Researcher: This site on 7,8-dihydroneopterin aldolase from Flammeovirgaceae mixes charged helices and loops with a few oily side chains. How does a nanobody cover the oily parts without stranding polar groups that were satisfied in water?

The target sequence is: MGKIKLDGIEFFAYHGFYKSERQVGRKFGVDLEVSTDFTKAAEEDSLEETINYEDLYKTIKTEMENPVHLLEFLANNICKKILELFPNVIEVTITLKKYNPPIGGICHSAGVTLSRSREAI

The starting nanobody is: QVQLQESGGGLVQPGGSLRLSCAASGDVDSILAMGWYRQSPGKQRELVATIFASGSPSHVYSVKGRFTISRENAKNAWYLQMNSLKPEDTGVYYCHAYTSYARDSWGQGTQVTVSS

Modeller: We can weigh that variant by variant against the running best, initially the starting design. All structures and outcomes here are model predictions, untested by experiment. Numbering runs sequentially along each chain, with no antibody scheme, and every swap is in the binder.

Researcher: Take F52Y/S56E in CDR2. F52 rests against target D55, L85 and F86, while S56 hydrogen-bonds to target N52 and D55.

Modeller: Predicted binding is about unchanged, so the starting design stays. Y52 adds hydrogen bonds to target T59, but E56 gives up serine's bonds and just leans on target L47. Gain and loss may cancel.

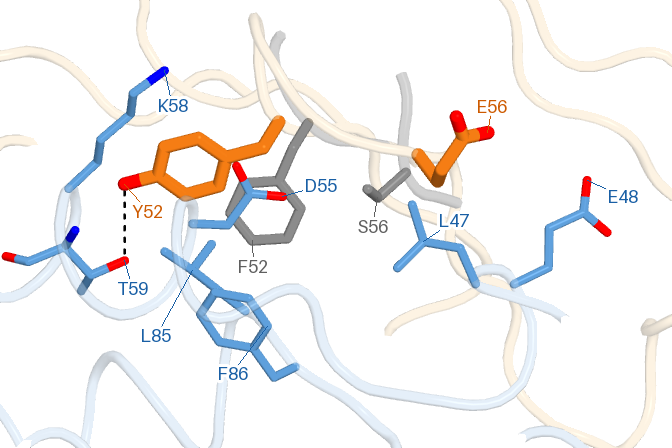
F52Y/S56E near target L47, D55, T59 and F86, with old side chains gray, new ones orange and target residues blue. Here and below, any dashes link polar atoms that lie close in one sampled model; only those that persist from model to model count as bonds in the text.

Researcher: What about Y98R in CDR3? The tyrosine lies against target T62, K81 and L85 and hydrogen-bonds to E63.

Modeller: That is a poorer predicted binder. R98 forms a salt bridge with target E63, but loses T62 and brings positive charge close to K81. Repulsion and the missing ring probably outweigh the bridge.

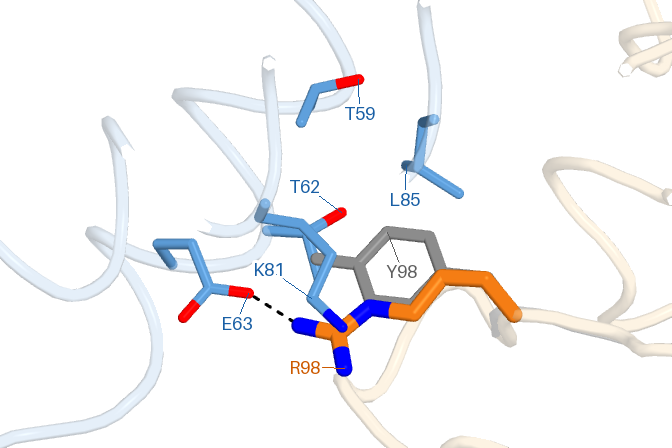
Y98R among target T62, E63, K81 and L85.

Researcher: And F52Y/S100T? F52 has its usual contacts, and S100 in CDR3 only grazes target T62.

Modeller: It is neither a better nor a poorer predicted binder. Y52 bonds to target T59 and the T100 backbone to N66, but binder S56 loses its hydrogen bonds, perhaps offsetting them.

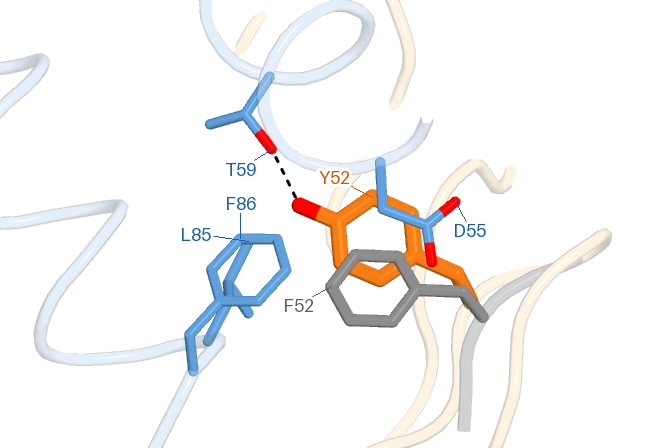
F52Y beside target D55, T59, L85 and F86.

Researcher: How does S58A/S100I fare? S58 in CDR2 sits against target P87, and S100 skims T62.

Modeller: This is a better predicted binder and becomes the running best. A58 still meets target P87, while I100 only brushes T62 and N66. These contacts don't explain the gain, and neither swap can be credited alone.

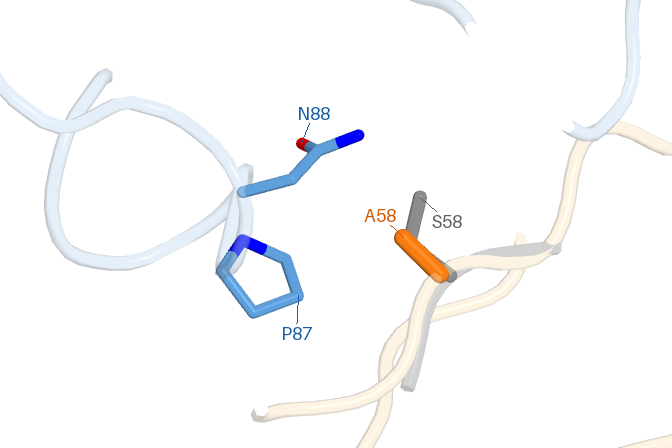
S58A next to target P87 and N88.

Researcher: Now A58S/D104I, which restores the serine. A58 touches target P87, and D104 in CDR3 makes a salt bridge with target K81 while lying near E84.

Modeller: The result is a better predicted binder, and both swaps carry forward. S58 keeps the P87 contact, and I104 nestles against target K81 and E84. Lysine and glutamate have nonpolar stems, so covering them while removing an acid-to-acid repulsion may be worth more than the bridge, though the swaps come together.

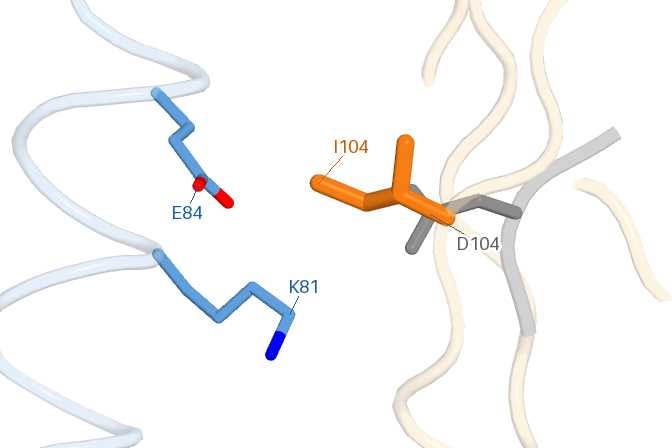
D104I alongside target K81 and E84.

Researcher: What does T50V do? T50 in CDR2 touches target L85 and hydrogen-bonds to its backbone.

Modeller: Predicted binding holds level, and the running best stands. Valine has threonine's shape without the hydroxyl, so it keeps the L85 contact and loses the bond. That bond seems dispensable, although binder Y37 also shifts its hydrogen bonding at target E84.

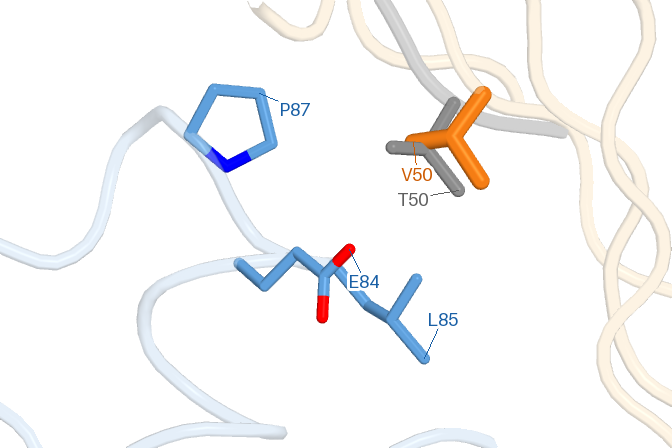
T50V near target E84, L85 and P87.

Researcher: Consider A33D/S54P. A33 in CDR1 hardly reaches target L85, and S54 in CDR2 hydrogen-bonds to target D55.

Modeller: Together they give a poorer predicted binder. D33 puts a charge near oily L85 without gaining a partner. P54 cannot donate a hydrogen bond, and CDR2 rearranges, with S58 leaving target P87. Either swap could be responsible.

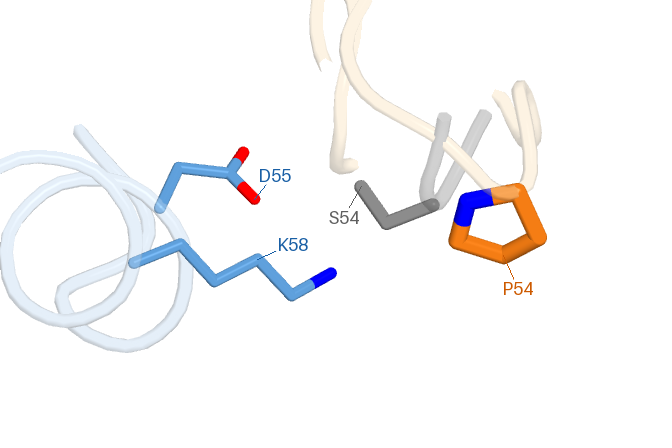
S54P beside target D55 and K58.

Researcher: And Y98N/I100Y? In the running best, Y98 contacts target T59, T62, K81 and L85, hydrogen-bonding to E63 and the T59 backbone. The I100 backbone bonds to target N66.

Modeller: This is a far poorer predicted binder. N98 bonds to target K81 and touches L85, but abandons T59, T62 and E63. Y100 loses the N66 bond and makes only glancing contact. Asparagine is probably too small to replace the ring, though both swaps may cost something.

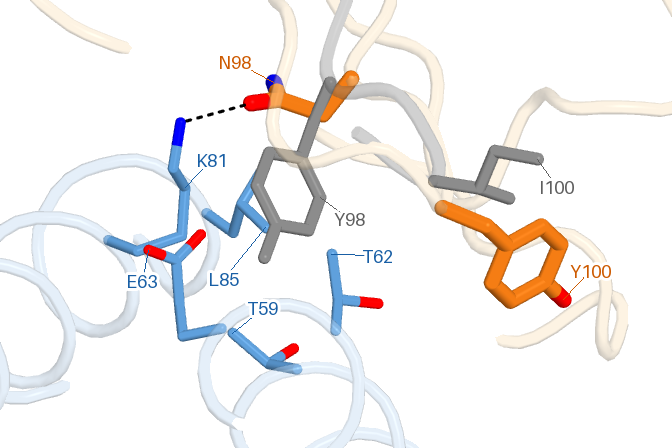
Y98N/I100Y, with target T59, T62, E63, K81 and L85.

Researcher: What of T99E/I104K in CDR3? T99 scarcely meets target T62, and I104 covers target K81 and E84.

Modeller: Out comes a much poorer predicted binder. The E99 backbone bonds to target T62, but K104 loses isoleucine's packing and faces the like charge of K81. That repulsion is a plausible cause, with E99's share unknown.

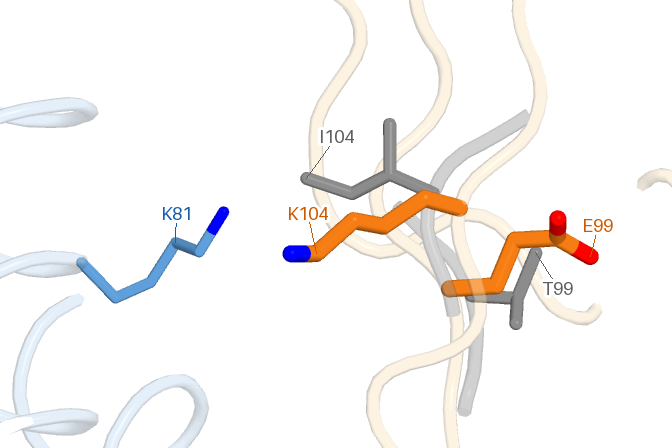
T99E/I104K near target K81, with the old binder laid onto the new pose.

Researcher: How about T50V/H59F? T50 touches and bonds to target L85, and the backbone of H59, also in CDR2, bonds to target N88.

Modeller: There is no real change in predicted binding. V50 keeps its L85 contact, while F59 loses the N88 bond and only skirts target P87 and N88. Neither bond looks essential, and the new ring finds little to cover.

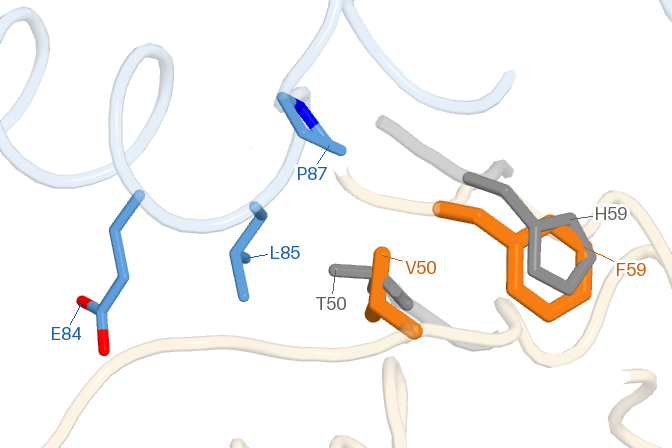
T50V/H59F, with target E84, L85 and P87.

Researcher: Take S58V/Y98F. S58 rests on target P87, while Y98 lies between target T59, T62, K81 and L85, bonding to E63 and the T59 backbone.

Modeller: The pair makes a far poorer predicted binder. F98 keeps the ring contacts but loses the hydrogen bonds. V58 leaves target P87, and binder H59 lets go of N88. The missing hydroxyl is a suspect, but this variant cannot separate the swaps.

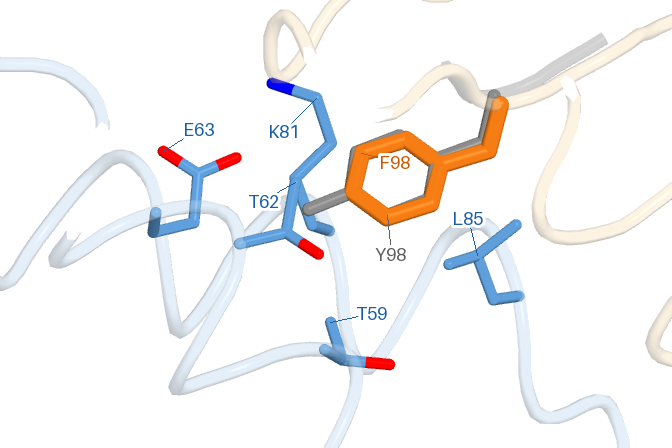
Y98F amid target T59, T62, E63, K81 and L85.

Researcher: What happens with S58L/I100N? S58 contacts target P87, and I100 bonds through its backbone to target N66.

Modeller: It is about as good a predicted binder as the running best, which stays. L58 reaches target F86 as well as P87, without evident benefit. N100 keeps the N66 bond, as fits an interaction made by the backbone.

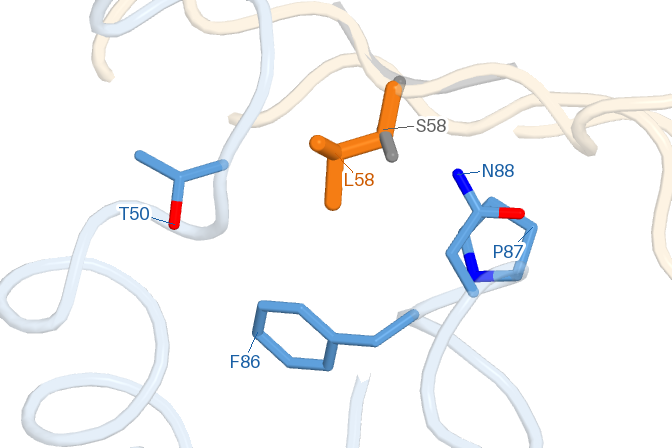
S58L near target T50, F86, P87 and N88.

Researcher: And F52Y/S56R? F52 lies against target D55, L85 and F86, and S56 hydrogen-bonds to target N52.

Modeller: Here we get a better predicted binder, the new running best. Y52 keeps those contacts and bonds to target T59. R56 retains the N52 bond, lies along target L47 and forms a salt bridge with E54. Since earlier variants containing F52Y were level, arginine reaching this acidic patch is the likelier contributor, though it isn't isolated.

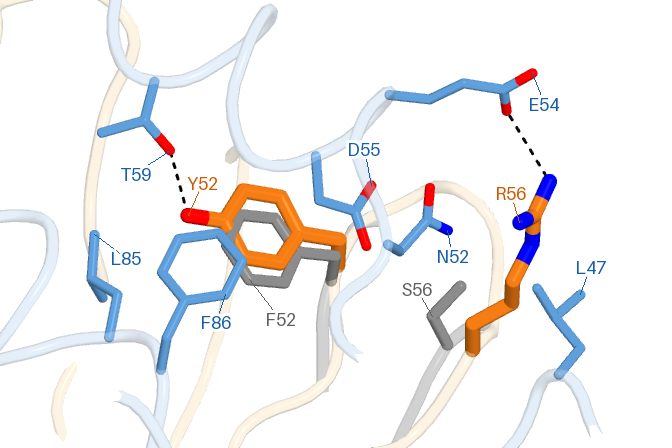
F52Y/S56R, with target L47, N52, E54, D55, T59, L85 and F86.

Researcher: What about Y98F alone? Y98 still contacts target T59, T62, K81 and L85, with bonds to E63 and the T59 backbone.

Modeller: It is a far poorer predicted binder. The ring contacts survive, but the hydrogen bonds vanish, as does binder S54's bond to target D55. Only a hydroxyl has been removed, so it evidently matters, perhaps by satisfying polar groups that the ring shields from water.

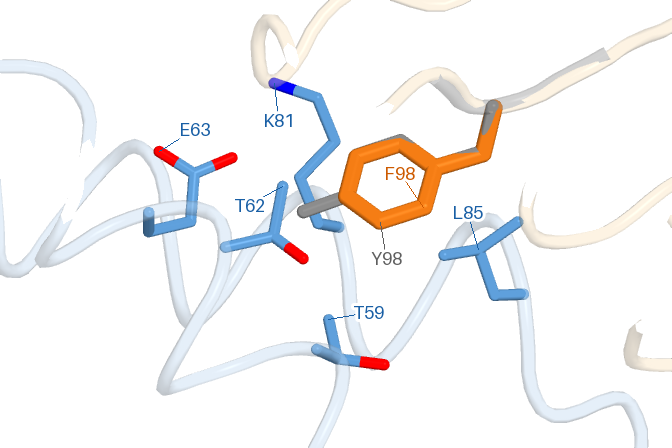
Y98F on its own, with target T59, T62, E63, K81 and L85.

Researcher: How does S58M compare, given that the serine sits against target P87?

Modeller: Predicted binding stays much the same, so serine remains. M58 touches target F86 and P87, as leucine did, while binder S54 switches its bond from target D55 to K58. Extra oily bulk here seems to buy little.

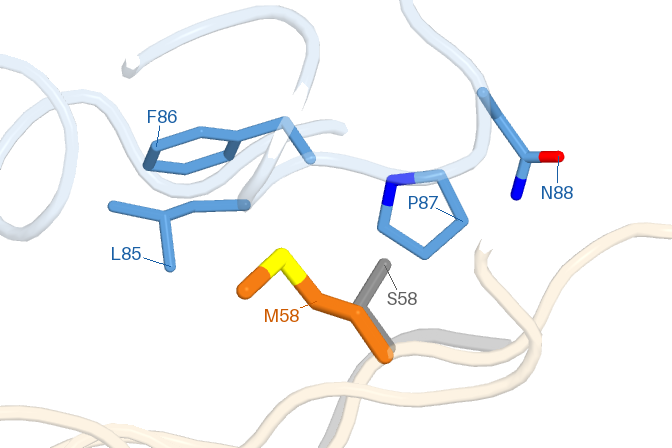
S58M beside target L85, F86, P87 and N88.

Researcher: And A33Y in CDR1? In the running best, A33 has no lasting contact with the target.

Modeller: This one is a better predicted binder and is kept. Y33 lies against target K58 and L85, hydrogen-bonding to T59 and to the backbones of D55 and T59. Binder Y52 and Y98 give up their T59 bonds, Y52 bonds to the L85 backbone, and R56 adds a salt bridge with D55. The tyrosine probably fills space that alanine left empty while satisfying the polar groups around it.

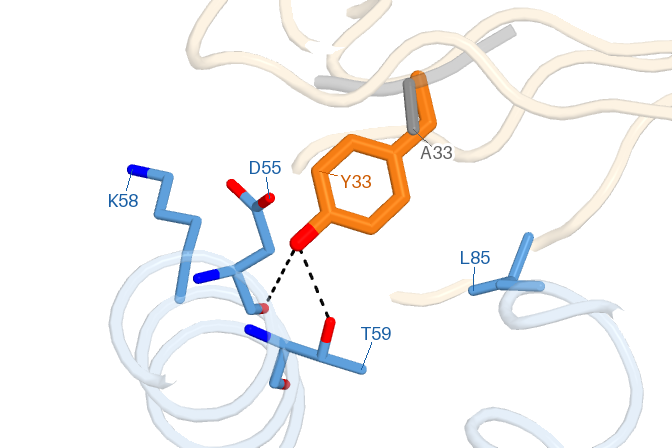
A33Y among target D55, K58, T59 and L85.

Researcher: Which design is best overall?

Modeller: That last variant, carrying A33Y/F52Y/S56R/S100I/D104I. It is a far better predicted binder than the start, and its interface is modelled with confidence.

Its sequence is: QVQLQESGGGLVQPGGSLRLSCAASGDVDSILYMGWYRQSPGKQRELVATIYASGRPSHVYSVKGRFTISRENAKNAWYLQMNSLKPEDTGVYYCHAYTIYARISWGQGTQVTVSS

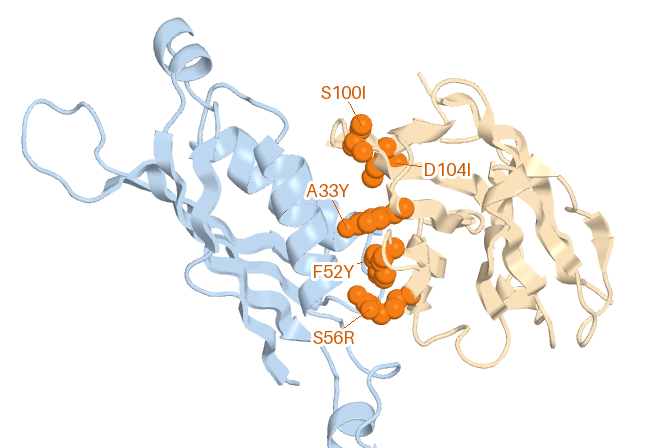
The whole final complex, with the target pale blue, the binder pale orange and side chains that differ from the start as orange spheres.

Researcher: So what does this target want from a binder?

Modeller: The predictions favor side chains that combine packing with hydrogen bonding around target L85. The clearest cases are tyrosine at binder position 98, with its hydroxyl toward target E63, and tyrosine at 33, reaching D55 and T59. They also favor an aromatic ring at 52 against target F86 and, on evidence from paired swaps, arginine at 56 for target E54 and D55 and isoleucine at 104 across K81 and E84.

Binder position 50 accepts threonine or valine, and 100 takes several side chains. Position 58 tolerates serine, alanine, leucine or methionine, all of which stay on target P87. The predictions argue against losing the hydroxyl at 98 or placing positive charge near target K81 and, less certainly, against aspartate at 33 or proline at 54.